# Mutational analysis of a nanobody designed against an S24 family peptidase

The target is an S24 family peptidase from Faecalibacterium prausnitzii, possibly a single domain of the full protein. The site is a set of β-strands and neighboring loops, bearing both nonpolar and charged side chains.

Target sequence: MDGMEPRYHSGQIVWVKRCEELECGDIGIFVYDDCGYLKKYDEHTPDKSQAELLTDSYGVVHNQPVLVSLNTKYSPILISPEQRFEVVGKVLN

Starting nanobody (VHH, 117 residues): QVQLVESGGGLVQPGGSLRLSCAASRSISSDYYWGWYRQAPGKERESVASHFPGLFTEYADSVKGRFTISRDNAKNTVYLQMNSLKPEDTAVYYCTTNDMYYGDPSWGQGTQVTVSS

Computed backbone of the complex, before any changes:
């Protein structure tokens, strides 16, 4: 519903930088599985079911991207490597 | 549950223009994402335009400079202005919208755009 509200008010200028990578704690805009999101970027150690998909040819398990809501009543979104995921930009303010 | 209805498709000559409309059945919050997608026969659906109101708009490289998304909040409608149309733009065009926090998208049924001599 109003998950943007304290951040984006009438008259507020929002600055977005195009980029393809974020650091944990950055606020970004994303397209994941044909849905658009405004979320905080984070990474978690994947659970067993996801770990196999995130293991490279050298046996290294990579962290799973996680989209975390600014409003804590919304659950995090764990990014599956099987779905299209695009970082559209970084919110600077 | 919002319902979306696309309109404005049709047959047009190369170089022509069309404006697609996507009307929502109810008022849509300013924090909803809007997307335009298209699918040609035998091809996968592809993104055409992604609109984050008040934040950012992105277009597929193949349509940049030719297509423009806009919104009329009073009419609960999003538009896709398509100029300099090419035969390669022939497809069924779909609009979609979702709450940027939940996801859970709504999709229209699509409108056919055909660009042919």
């Amino acid at each position: 519903m109003d998950g943007m509200e304290p951040r984006y008010h009438s008259g507020q200028i929002v600055w977005v930088k195009r980029c393809e990578e974020l650091e944990c704690g950055d606020i970004g805009i994303f397209v994941y599985d044909d849905c658009g999101y405004l979320k905080k970027y984070d990474e978690h150690t994947p659970d067993k079911s996801q770990a196999e998909l995130l293991t490279d040819s050298y046996g290294v398990v990579h962290n799973q991207p996680v989209l975390v809501s600014l409003n804590t009543k919304y659950s995090p979104i764990l990014i599956s490597p099987e779905q299209r995921f695009e970082v559209v930009g970084k919110v600077l303010n | 549950q919002v319902q979306l209805v696309e309109s404005g498709g049709g047959l047009v000559q190369p170089g022509g223009s069309l404006r697609l409309s996507c009307a929502a059945s109810r008022s849509i919050s300013s924090d909803y994402y809007w997307g335009w997608y298209r699918q040609a026969p035998g091809k996968e659906r592809e993104s055409v335009a992604s609109h984050f109101p008040g934040l950012f708009t992105e277009y597929a490289d193949s349509v940049k400079g030719r297509f423009t998304i806009s919104r009329d909040n009073a009419k609960n409608t999003v538009y896709l202005q398509m100029n300099s149309l090419k035969p390669e733009d022939t497809a069924v065009y779909y609009c979609t919208t979702n709450d940027m926090y939940y996801g859970d998208p709504s999709w229209g049924q699509g409108t056919q755009v055909t660009v042919s001599s």

Numbering runs sequentially along each chain and follows no antibody scheme. Each candidate is made from, and compared with, the best design so far, called the parent sequence. All structures and effects on binding described here are computed, and none is measured.

## 1. F56E

F56E, in CDR2, is disfavored by the calculation. Phe56 lies against target Val16, Arg18, Ile29 and Val88, whereas glutamate only grazes Arg18, and the binder shifts. A carboxylate probably suits this largely nonpolar patch poorly, despite the nearby arginine.

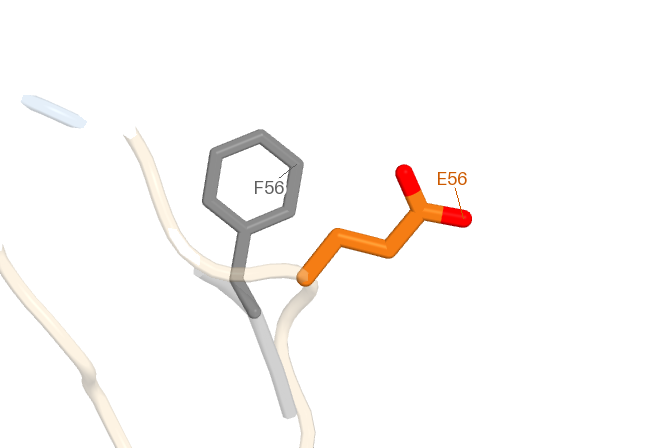
F56E, with the old binder laid onto the new pose, the old side chain gray and the new orange; no target residue (blue in other close-ups) is near enough to draw. In every panel, a dashed line is a polar contact in that particular model; some don't hold up in repeat predictions, and the text doesn't count them.

## 2. N98L

The CDR3 mutation N98L is expected to hurt greatly. Asn98 touches target Cys35 and hydrogen-bonds to the backbone of Gly36. Leucine's side chain cannot form that bond, which may explain why no reliable binding mode emerges.

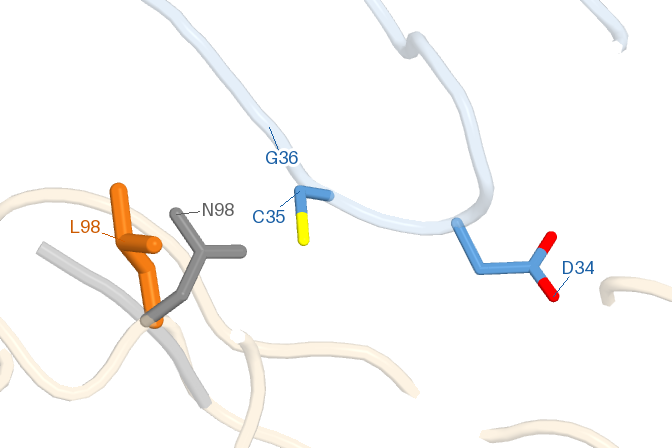
N98L laid onto the parent pose, beside target Asp34, Cys35 and Gly36.

## 3. F52P

In CDR2, F52P is computed to be strongly unfavorable. The Phe52 ring covers target Ile29, Val31 and Gly36, and the proline variant cannot be placed with confidence. Proline lacks the ring's reach and may also distort the backbone.

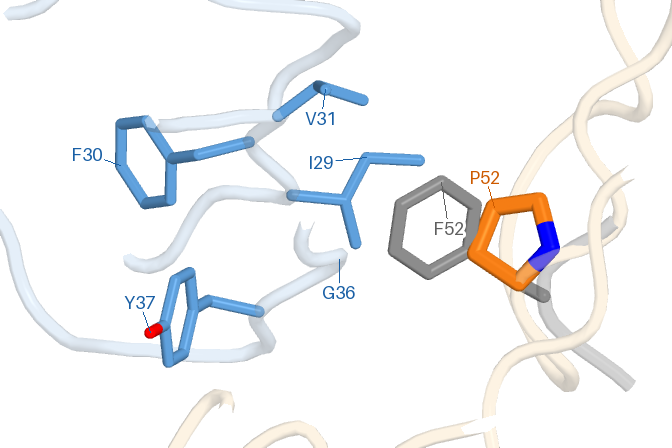
F52P on the parent pose, near target Ile29, Val31 and Gly36.

## 4. F52L/L55R

The calculation strongly disfavors the CDR2 pair F52L/L55R. It removes the Phe52 ring and puts a charge where Leu55 meets target Val14 and Ile29. Either change could weaken nonpolar packing and leave the complex, as here, poorly defined.

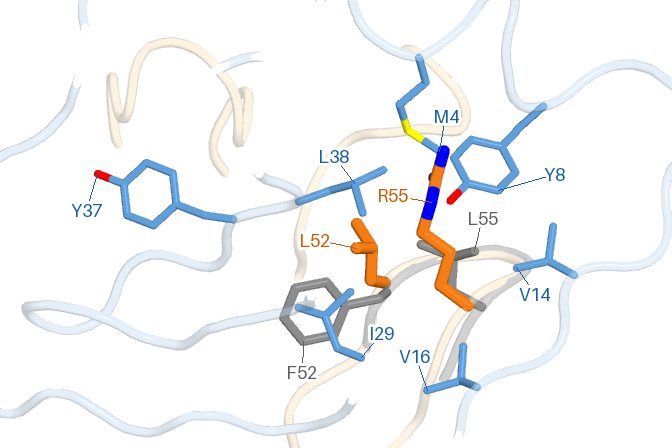
F52L/L55R on the parent pose, near target Val14, Val16 and Ile29.

## 5. D31Y

D31Y, in CDR1, is expected to hurt badly. Asp31 rests against target Met1, whereas the tyrosine variant finds no dependable pose. The ring may be too bulky for this spot.

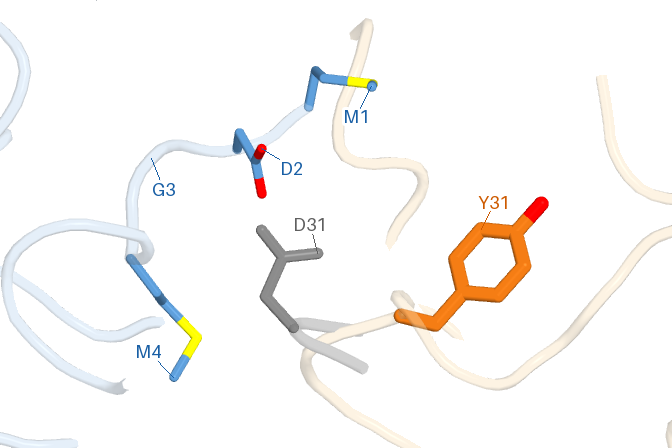
D31Y on the parent pose, beside target Met1 through Met4.

## 6. F52Y/N98S

Spanning CDR2 and CDR3, F52Y/N98S is heavily disfavored. It adds a hydroxyl to the ring facing target Ile29 and Val31 and shortens the side chain that bonds to target Gly36. The resulting placement is uncertain, and neither mutation can be singled out.

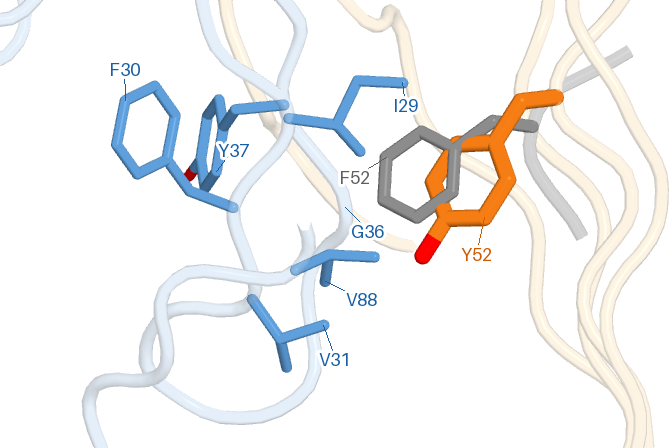
F52Y, with target Ile29, Val31, Gly36 and Val88.

## 7. Y33R/L55I

Y33R/L55I, in CDR1 and CDR2, is favored by the calculation. Where Tyr33 leans on target Cys35 and Gly36, arginine keeps the Gly36 contact and hydrogen-bonds to the Asp34 backbone. Ile55 retains target Val14 and Ile29 and adds Val16. Elsewhere, binder Ser30 gains a hydrogen bond to target Ser10, while binder Phe52 loses target Val31. A long hydrogen-bond donor and a differently branched aliphatic side chain may both contribute. This candidate becomes the parent sequence.

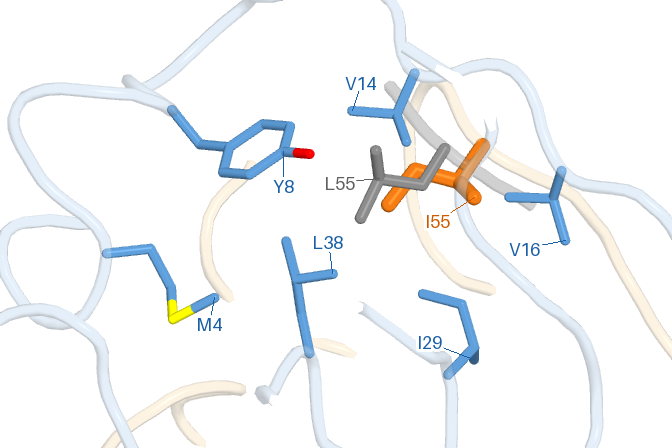
L55I, with target Val14, Val16 and Ile29.

## 8. I55M/Y101T

I55M/Y101T, in CDR2 and CDR3, is computed to be roughly neutral. Met55 exchanges target Val16 for Met1. Thr101 gives up tyrosine's contacts with target Met1, Met4 and Leu38, but reaches Tyr74, hydrogen-bonds to the Gly3 backbone and keeps its own backbone bond to Lys39. Binder Ser30 loses its hydrogen bond. Gains and losses appear to cancel, and the parent sequence stands.

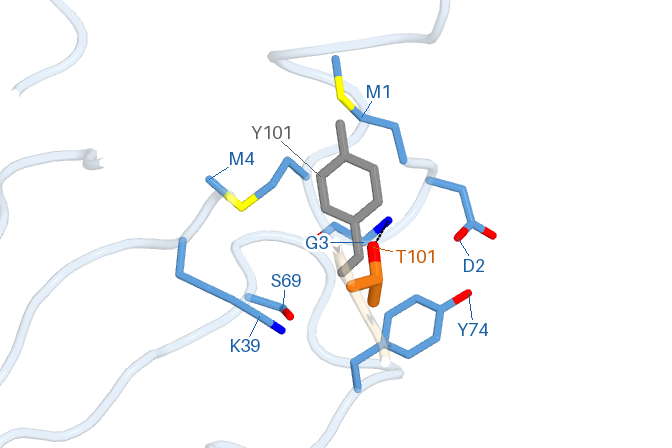
Y101T, with target Gly3, Lys39 and Tyr74.

## 9. D31I

The calculation strongly disfavors D31I. With isoleucine replacing the aspartate beside target Met1, no convincing complex emerges. Together with D31Y, this suggests that the position tolerates bulky, hydrophobic side chains poorly.

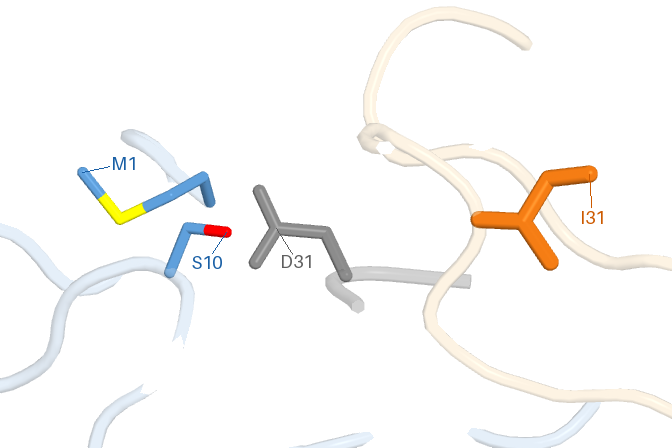
D31I on the parent pose, near target Met1 and Ser10.

## 10. Y101S/Y102R

The CDR3 pair Y101S/Y102R is expected to help. Ser101 sheds the ring's contacts with target Met1, Gly3, Met4 and Leu38, keeps the backbone bond to Lys39 and touches Tyr74. Arg102 lies against target Tyr74, as its predecessor does. Binder Asp31 takes over from Ser30 in bonding to target Ser10, and binder Glu58 settles against target Arg18. Shedding aromatic bulk may let the binder seat better, though the two effects cannot be separated. Both mutations are carried forward.

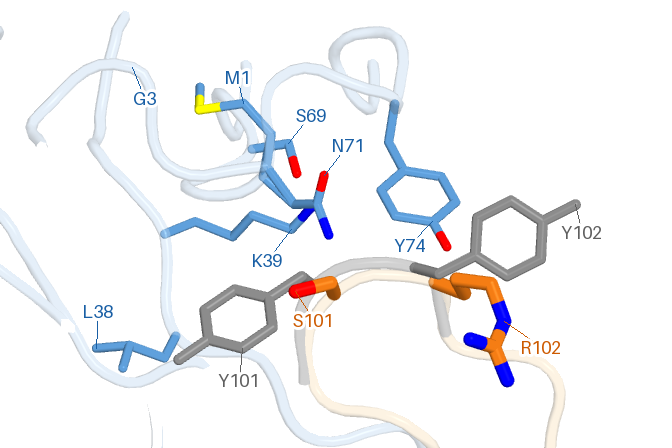
Y101S/Y102R, with target Leu38, Lys39 and Tyr74.

## 11. D31S

D31S is expected to make little difference, and is not retained. Serine touches target Met1 and loses aspartate's hydrogen bond to target Ser10, but binder Ser30 picks up that partner. A small polar residue seems sufficient, even without a charge.

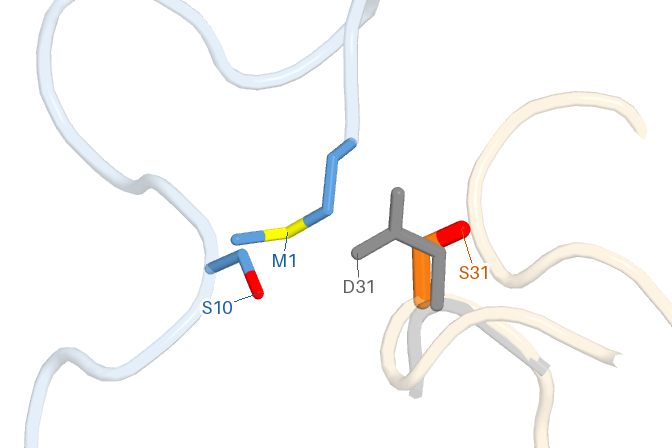
D31S, with target Met1 and Ser10.

## 12. F56K/R102P

F56K/R102P is computed to be highly unfavorable. Lysine brings a charge to where Phe56 meets target Val16 and Val88, while proline constrains CDR3 where Arg102 meets target Tyr74. Either could account for the lack of a trustworthy pose.

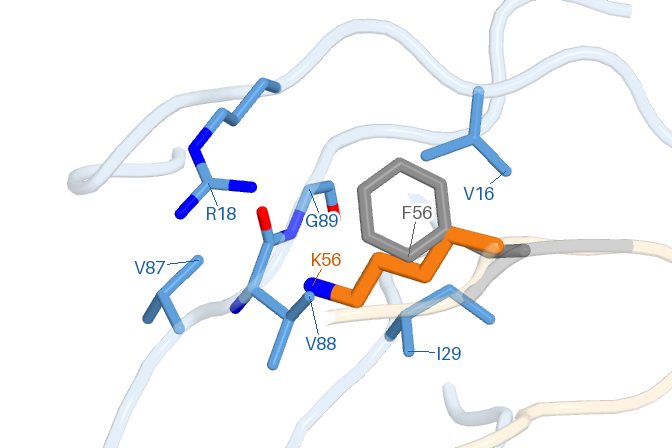
F56K on the parent pose, near target Val16, Arg18 and Val88.

## 13. S50E/F56N

The CDR2 pair S50E/F56N is expected to hurt. Ser50 only brushes target Val31, whereas Glu50 rests on it and forms a salt bridge with target Arg84. However, binder Glu44 loses its own bridge to that arginine, and Asn56 keeps just a trace of the ring's contact with target Val88 and none with Val16. Exchanging salt bridges may not offset the lost nonpolar surface.

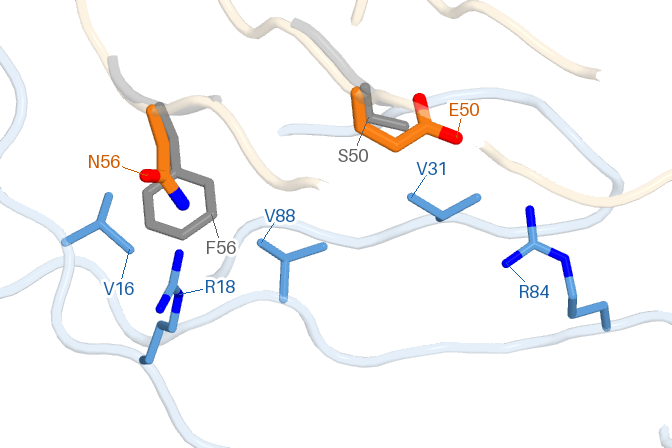
S50E/F56N, with target Val16, Val31, Arg84 and Val88.

## 14. R33L/T96I

R33L/T96I, in CDR1 and CDR3, is strongly disfavored. Leucine cannot reproduce arginine's hydrogen bond to the target Asp34 backbone, and isoleucine adds nonpolar bulk where Thr96 skims the same aspartate. No clear binding mode results, perhaps because this loop needs polar partners.

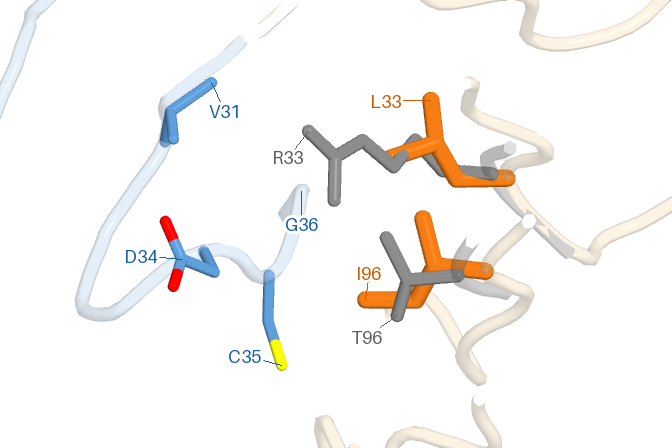
R33L/T96I, with target Asp34, Cys35 and Gly36.

## 15. F52L

On its own, F52L is computed to be very unfavorable. Phe52 covers target Ile29 and Gly36, but leucine holds no consistent contact. Binder Phe56 also loses target Val16, and new contacts from binder Met100 to target Gly36 and Leu38 do not compensate. Hydrophobicity alone seems insufficient, and the ring's flat shape and reach probably matter.

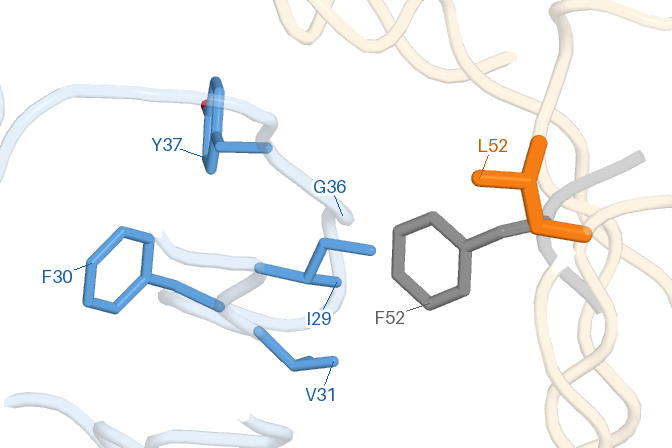
F52L, with target Ile29, Val31 and Gly36.

## 16. S101W/G103Y

In CDR3, S101W/G103Y is expected to hurt severely. Trp101 keeps serine's contacts and adds target Leu38. Tyr103 touches and hydrogen-bonds to target Asp33, whereas glycine only skirts target Cys35 and Tyr37. Although binder Glu44 loses its salt bridge, contacts are mostly gained, so they do not explain the result. Strain from crowding the loop or losing its glycine is possible.

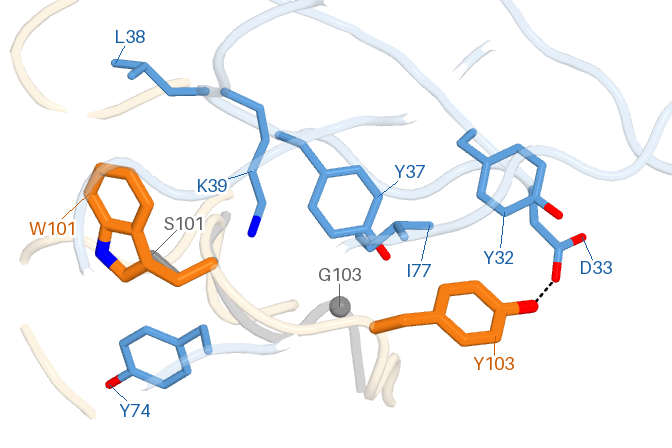
S101W/G103Y, with target Asp33, Leu38, Lys39 and Tyr74.

## 17. N98L

Made in the current parent sequence, N98L is again strongly disfavored. The asparagine that touches target Cys35 and bonds to the Gly36 backbone is gone, and the pose becomes unreliable. The same result in two backgrounds supports a need for that polar contact.

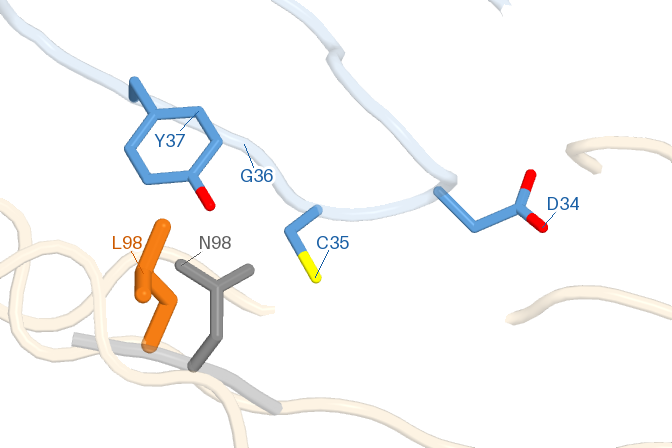
N98L, with target Asp34 through Tyr37.

## 18. S101N

The calculation is essentially indifferent to S101N. Asparagine preserves the backbone bond to target Lys39 and the contact with Tyr74, and adds hydrogen bonds to target Lys39 and Ser69. These may merely replace bonds to water. The parent sequence is kept.

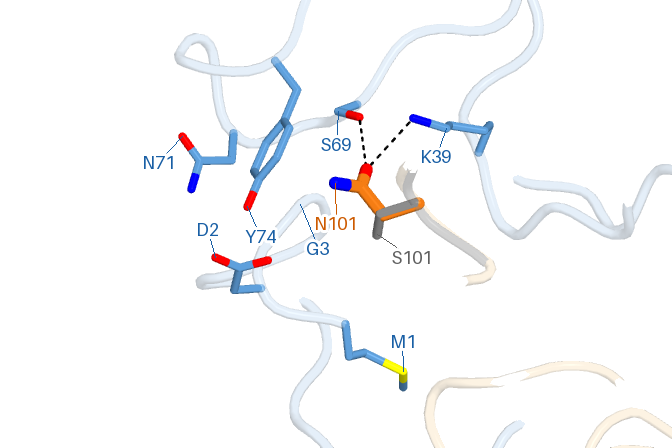
S101N, with target Lys39, Ser69 and Tyr74.

## 19. F56V

F56V is computed to be favorable and is carried forward. Phe56 rests on target Val16 and Val88, whereas valine only brushes Ile29 and Val88. The gains lie elsewhere: binder Gly54 forms a main-chain hydrogen bond with target Val14, binder Ser30 bonds to the target Gly11 backbone, and binder Glu58 reaches target Val88. A smaller residue may let CDR2 approach the strand, and the glutamate, lysine and asparagine candidates suggest that it should stay nonpolar.

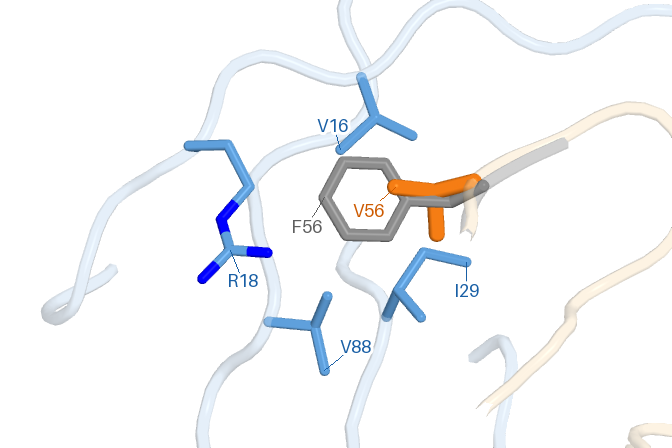
F56V, with target Val16, Arg18, Ile29 and Val88.

## The resulting design

The best design carries Y33R/L55I/F56V/Y101S/Y102R. The calculation favors it greatly over the start and predicts its interface with confidence.

Final sequence: QVQLVESGGGLVQPGGSLRLSCAASRSISSDYRWGWYRQAPGKERESVASHFPGIVTEYADSVKGRFTISRDNAKNTVYLQMNSLKPEDTAVYYCTTNDMSRGDPSWGQGTQVTVSS

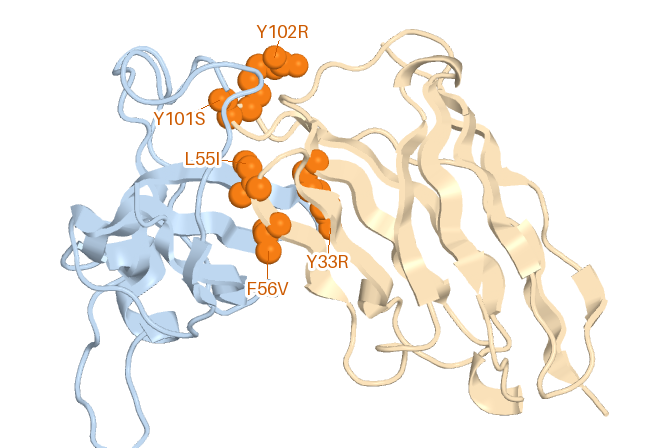
The final complex, with the target pale blue, the binder pale orange and the side chains that differ from the start as orange spheres.

## What the target asks of a binder

The predictions favor nonpolar CDR2 side chains over the target's strands: Phe52 on target Ile29, Val31 and Gly36, an aliphatic residue such as Ile55 on target Val14 and Ile29, and a compact Val56. They also favor hydrogen bonds to the target backbone, from the side chains of binder Asn98 and probably Arg33, which is only changed in pairs. The main chains of binder Gly54 and Met100 pair with target Val14 and Leu38. Around these contacts, binder Glu44, Arg45 and Glu58 form modelled salt bridges with target Arg84, Asp34 and Arg18, respectively, although no candidate mutates them.

Small polar residues are favored at binder positions 31 and 101. The predictions argue against replacing Phe52 or Asn98, placing bulky hydrophobic residues at 31, making 56 charged or polar, and putting large aromatics at both 101 and 103.